# Refining a minibinder against a DUF4375 domain-containing protein

The starting design is a 66-residue minibinder that rests two helices and their neighboring loops against a DUF4375 domain-containing protein from Ilumatobacter sp.

Target sequence: MAGEATTEGGDPWVLYSQLALADPTSWTSAQRALVAIGGLRTEVNNGGFEQYFFNSAGNLAEHAVAAALANGEPALADLVRCAIAVLGNGYTPEWTTRQDMVVEVDSSAFASLDAEFYDLEAVADLDDLMRRLAAAISSA

Starting design: MGYKLPPEQFALLLDAMIEAAREYKKNGKNDLEEFKKEIREKMFAAGVYDTEDLFEEVRKRWDEIQ

Here is the predicted structure of the unmutated complex.
Amino acid sequence: MAGEATTEGGDPWVLYSQLALADPTSWTSAQRALVAIGGLRTEVNNGGFEQYFFNSAGNLAEHAVAAALANGEPALADLVRCAIAVLGNGYTPEWTTRQDMVVEVDSSAFASLDAEFYDLEAVADLDDLMRRLAAAISSA
Amino acid sequence: MGYKLPPEQFALLLDAMIEAAREYKKNGKNDLEEFKKEIREKMFAAGVYDTEDLFEEVRKRWDEIQ
């Protein structure tokens, strides 16, 4: 008999904000997944994938793909993978190296991917994704 | 290139930063510039870029944080 899933994980954005102020070397895999998705949503909704990859949130792009895929959001995972592919062989989690590459990319290269992200935010329940990620932290 | 935080995220990060400041002071520390340096390093590692407006709000409240 499967146990009833708890909905008590706290507000995932509160947890994200607390983790953003904690020592990243102390993060569990579940904590890193929440931070990766929260950073993705914050940056892309604010300034698109160009901003995401220019800023340090882009260091966690591969973790965001993995978190989305593992948690039933393959469309989000595919979208982030496509965005990484815009950088081609130039994607690296190393922030300053990646910044140099992002400034060389045509600013329109992310336009359709940005639009797809906004559409996905409207139809996929990414708030629920973050609640599920936060719940996984609590059950660890 | 600095991008501004969305308003909802700004409010949540500010609340978390004020709690971190309370803990910092509870440990007997009271140096705002050292606090900001420690927080900035953590926030960069977490992918949060534009923190200067957050730090200004903490500065305004610094002497009253307990």

The binder's first helix lies along target W13, S17 and L21. Its second helix also meets L21 and reaches target P24, W27, S56 and W95, while the loops contact the region around target N46 and N55. All structures and outcomes here are computed, not measured, from predicted complexes scored at the interface.

## 1. F44I and A46Y

Together, F44I and A46Y in the second helix are predicted to impair binding. In the starting design, binder F44 rests against target W95 and hydrogen-bonds through its backbone to target S56, while binder A46 fits against target A20 and W27. The candidate has no reliable pose, so lost aromatic packing and crowding by tyrosine are only possible explanations.

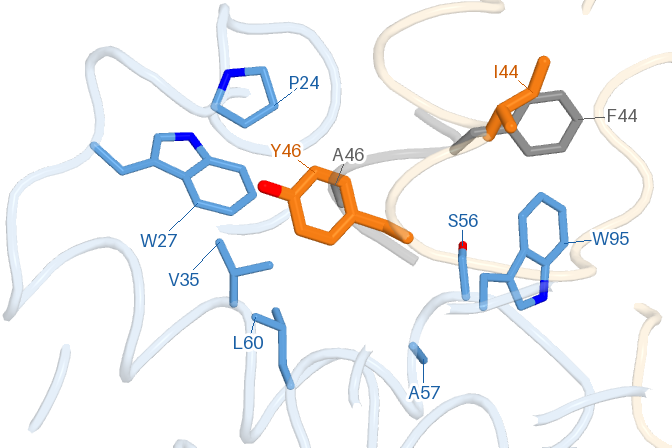
F44I and A46Y are overlaid on the earlier pose near target W27, S56 and W95, with old side chains gray, new ones orange and target residues blue. Throughout, dashed lines are the polar contacts of just the one model drawn; the discussion ignores those that don't recur across predictions.

## 2. F44E

F44E alone is inferior to the starting design by the score. A charged side chain replaces the ring that meets target W95, and again the model cannot place the binder with confidence. Both replacements at this position are consistent with a need for phenylalanine's broad nonpolar face.

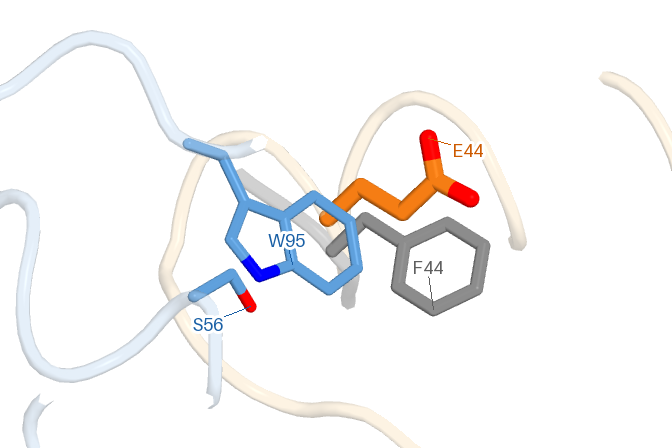
F44E is shown with target S56 and W95.

## 3. A20K and K42R

The pair A20K and K42R is predicted to improve binding greatly. Binder A20, in the first helix, has no stable contact, whereas K20 reaches target L21. In the second helix, R42 keeps lysine's contacts with target L21 and A22, adds D23 and P24, and hydrogen-bonds to the L21 backbone.

Binder L12 also gains target V14 and binder A16 gains target L21, although binder M43 loses its backbone hydrogen bond to target A20. Fuller enclosure of L21 plausibly helps, but neither substitution can take sole credit. This candidate becomes the current lead.

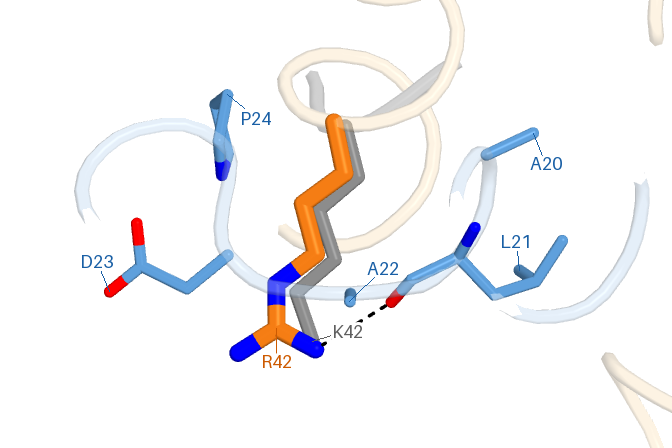
K42R is shown with target A20 through P24.

## 4. L13Y and A46D

With L13Y and A46D, the design is much less likely to bind, by the model. In the first helix, Y13 keeps leucine's contact with target S17, reaches L21 and hydrogen-bonds to Y16. Binder D46 leaves target A20 and W27 for W95. The pose shifts, separating binder A16 and I39 from target L21, and binder R42 from target P24. The new hydrogen bond apparently cannot repay this disruption.

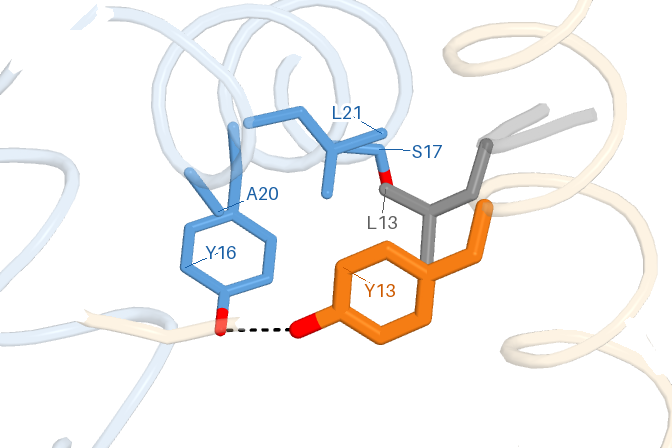
L13Y is shown with target Y16, S17, A20 and L21.

## 5. Y3W and A16H

Combining Y3W with A16H is predicted to weaken binding sharply. In the current lead, loop residue Y3 lies against target N46 and Q51; W3 instead meets T42 and makes a backbone hydrogen bond to N46. Binder H16 keeps target L21 but trades S17 for Q18, and binder R42 loses target P24. Either larger side chain may disturb how the binder sits.

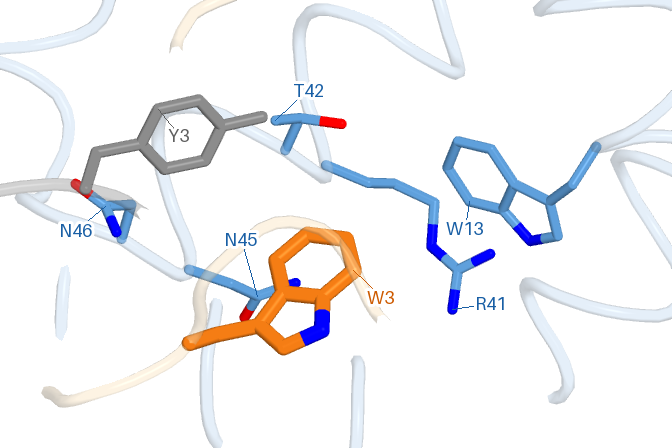
Y3W is shown near target T42 and N46, with the old binder overlaid on the new pose.

## 6. I39P and Y49K

The candidate carrying I39P and Y49K is inferior by the score. Binder I39 rests on target L21, which proline only grazes, and loop position 49 moves from target N55 to E43. Binder M43 and A46 gain backbone hydrogen bonds, but binder A16 loses target S17 and L21, and binder R42 loses target P24. Proline lacks a backbone amide hydrogen and may distort the second helix.

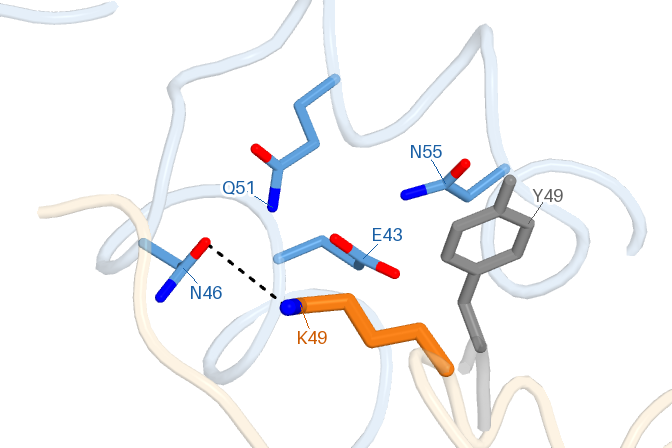
Y49K is shown with target E43, N46, Q51 and N55.

## 7. R42K and F44Y

R42K with F44Y is predicted to impair binding severely. No dependable pose emerges for comparison with R42's hold on target L21 through P24, or F44's on target S56 and W95. Both substitutions look conservative, yet losing arginine's flat guanidinium group or adding a hydroxyl beside W95 could be costly.

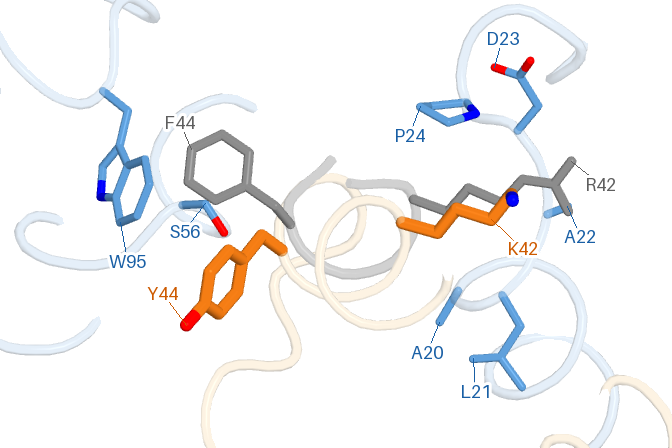
R42K and F44Y are shown with target A20 through P24, S56 and W95.

## 8. Y3S and Y49D

The loop substitutions Y3S and Y49D are predicted to strengthen binding. Binder S3 only brushes target N46 and Q51, where tyrosine makes firm contact. Binder D49 leaves target N55 for S56, hydrogen-bonding to both its backbone and side chain. A short carboxylate suits these donors and may explain the gain, although the substitutions are not tested separately. Both enter the current lead.

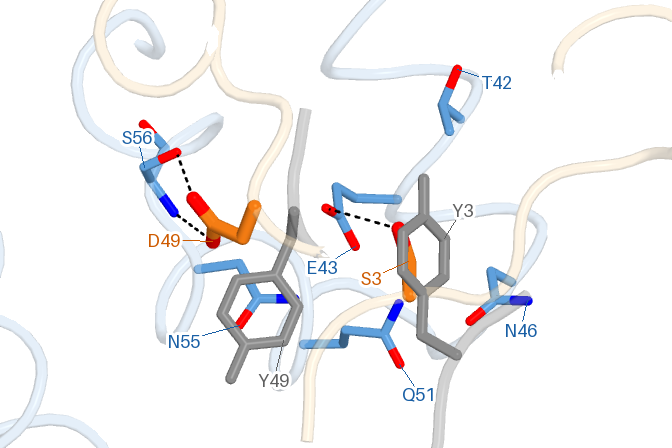
Y3S and Y49D are shown with target N46, Q51, N55 and S56.

## 9. G2S and N30S

G2S and N30S leave predicted binding essentially unchanged. Binder G2 skims target N55, and serine adds only glancing contact with N46 and Q51. Binder position 30 has no stable partner before or after. These loop positions appear peripheral, and neither substitution is kept.

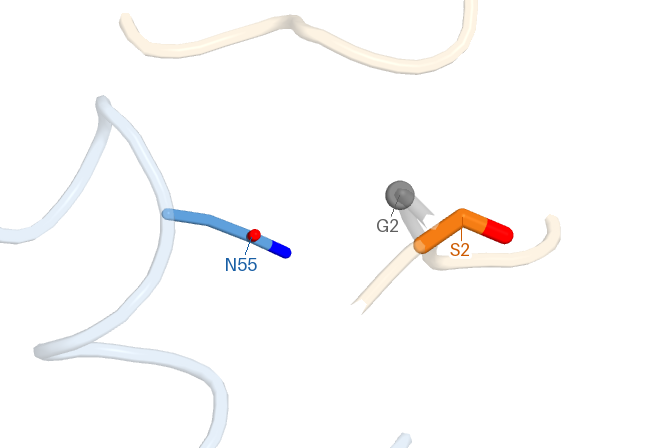
G2S is shown with target N55.

## 10. L13E

L13E makes the design far less likely to bind, by the model. Glutamate retains contact with target S17 and adds a hydrogen bond to it, but binder A16 loses target L21 and binder R42 loses target P24. The candidate containing L13Y shows these losses too, suggesting that leucine seats the helices better than a side chain with a polar tip.

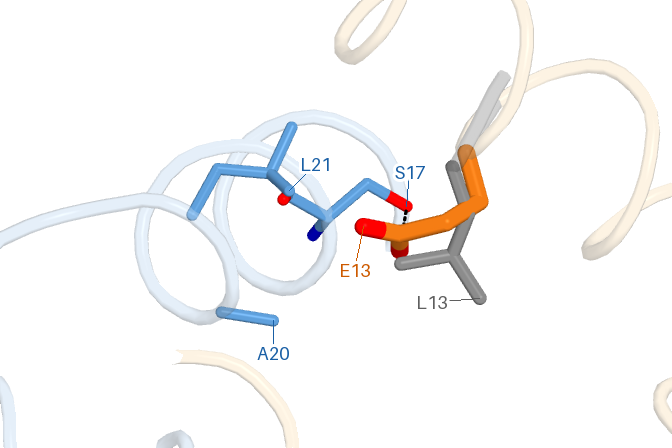
L13E is shown with target S17, A20 and L21.

## 11. Q9M and K20E

Q9M with K20E, both in the first helix, is about level with the current lead by the score. Binder Q9 touches target W13 and, in this lead, hydrogen-bonds to T42; methionine exchanges that bond for contact with Y16. Binder E20 meets target L21 as lysine does. The substitutions may be neutral or may offset each other, and neither is carried forward.

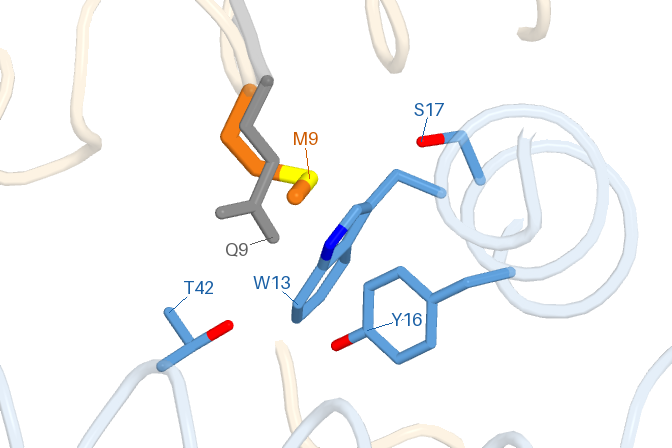
Q9M is shown with target W13, Y16, S17 and T42.

## 12. Q9L

Q9L is predicted to improve binding. Leucine gives up the hydrogen bond to target T42 and lies against W13 and Y16, whose aromatic rings plausibly favor a nonpolar neighbor. Methionine reaches the same partners, so contacts alone do not explain the difference; leucine's branched shape or the earlier pairing with K20E could. L9 joins the current lead.

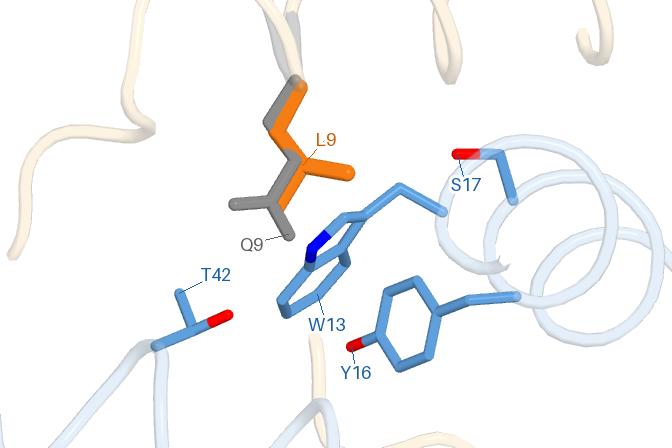
Q9L is shown with target W13, Y16, S17 and T42.

## 13. M43Q and V48E

M43Q with V48E is far inferior by the score. Binder M43 lies against target L21, whereas Q43 moves to P24, W27 and N59 and forms a backbone hydrogen bond with target A20. Binder loop position 48 loses its faint contacts with target Y16, A20 and S56. The pose shifts, and binder K4 loses its backbone hydrogen bond to target N46. Making these nonpolar positions polar may favor a poorer seating.

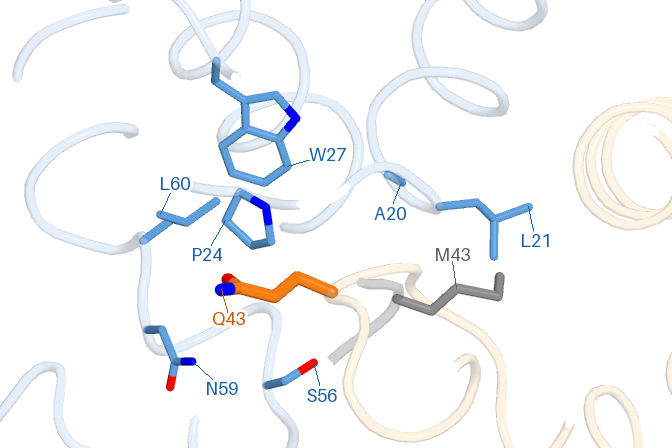
M43Q is shown with target A20, L21, P24, W27 and N59.

## 14. I39W and D49H

I39W and D49H together are predicted to weaken binding greatly. Neither new side chain finds a stable partner, so the binder loses both I39's contact with target L21 and D49's hydrogen bonds to target S56. Binder A16 and R42 also lose target L21 and P24, respectively. The larger rings seem unable to reproduce the earlier fit.

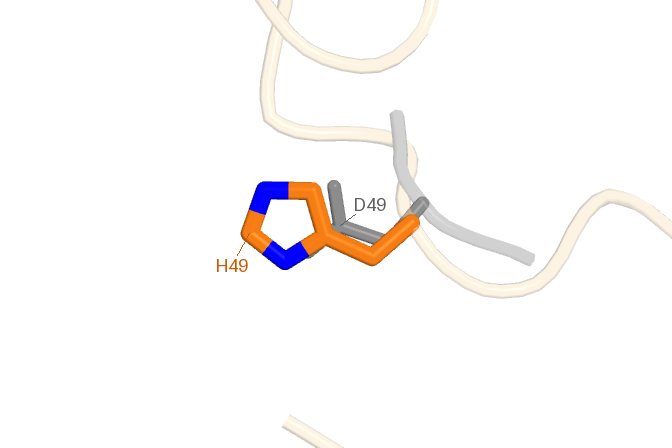
D49H is shown with the old binder overlaid on the new pose and no target residue close enough to draw.

## 15. A45I

With A45I, the design is about as likely to bind as before, by the model. This second-helix position keeps target P24 and adds W27, while binder R42 loses its packing against target L21. The gain and loss may cancel, and the current lead keeps alanine.

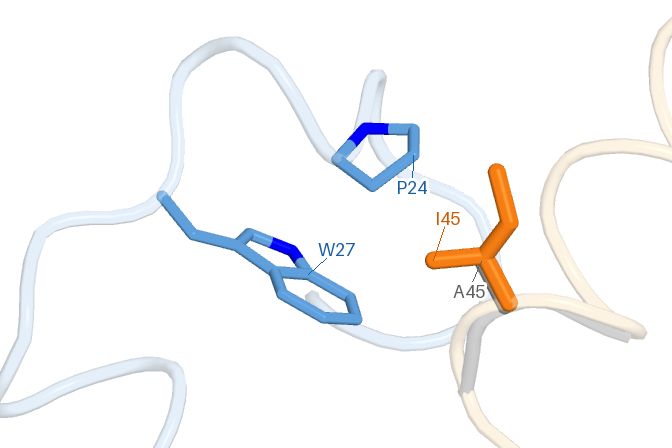
A45I is shown with target P24 and W27.

## 16. G47D

G47D is predicted to impair binding severely. In the loop after the second helix, G47 lightly touches target E43, S56 and A57, whereas aspartate only grazes N55. The pose shifts: although the first helix gains contacts, binder I39 and R42 lose packing against target L21, and binder F44 leaves target W95. Glycine's small size or backbone freedom may be needed here, and target E43 could also repel a carboxylate.

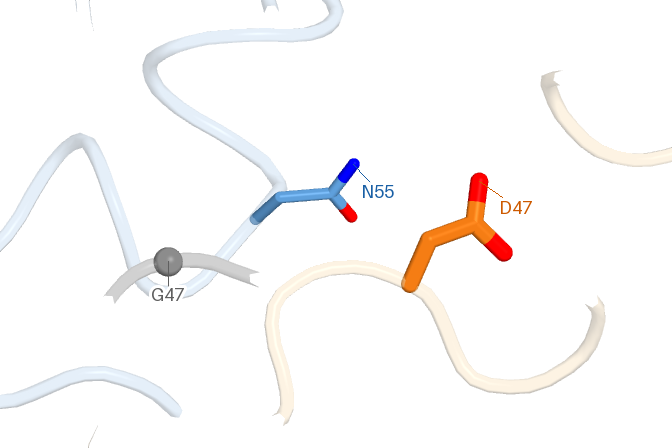
G47D is shown near target N55, with the old binder overlaid on the new pose.

## What the target wants from a binder

The best design overall is candidate 12, carrying Y3S, Q9L, A20K, K42R and Y49D. It is far superior to the start by the score, and its interface is predicted with confidence.

Final design: MGSKLPPELFALLLDAMIEKAREYKKNGKNDLEEFKKEIRERMFAAGVDDTEDLFEEVRKRWDEIQ

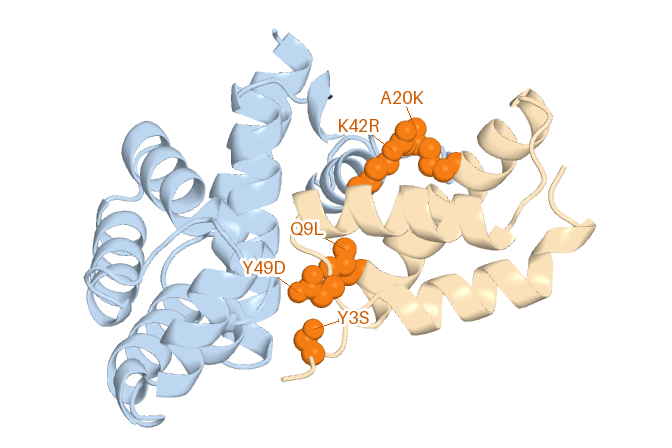
The final complex is shown with the target pale blue, the binder pale orange and side chains that differ from the start as orange spheres.

The predictions favor surrounding target L21 with nonpolar surface from binder A16, M17, I39 and M43 and the long side chain of K20, with arginine at 42 bonding to the target backbone and reaching P24. Along the first helix, they favor leucines at 9, 12 and 13 against target W13, V14, Y16 and S17. Elsewhere they favor phenylalanine at 44 against target W95, small residues at 46 and 47, and aspartate at 49 accepting hydrogen bonds from target S56. Binder positions 2, 30 and 45 appear more tolerant.

The predictions disfavor acidic side chains at binder positions 13, 44 and 47. Paired substitutions also caution, less conclusively, against bulky rings at 16, 39 and 46, proline in the second helix, and a polar residue at 43. In these models, a new hydrogen bond seldom compensates for loosening the fit around target L21 and P24.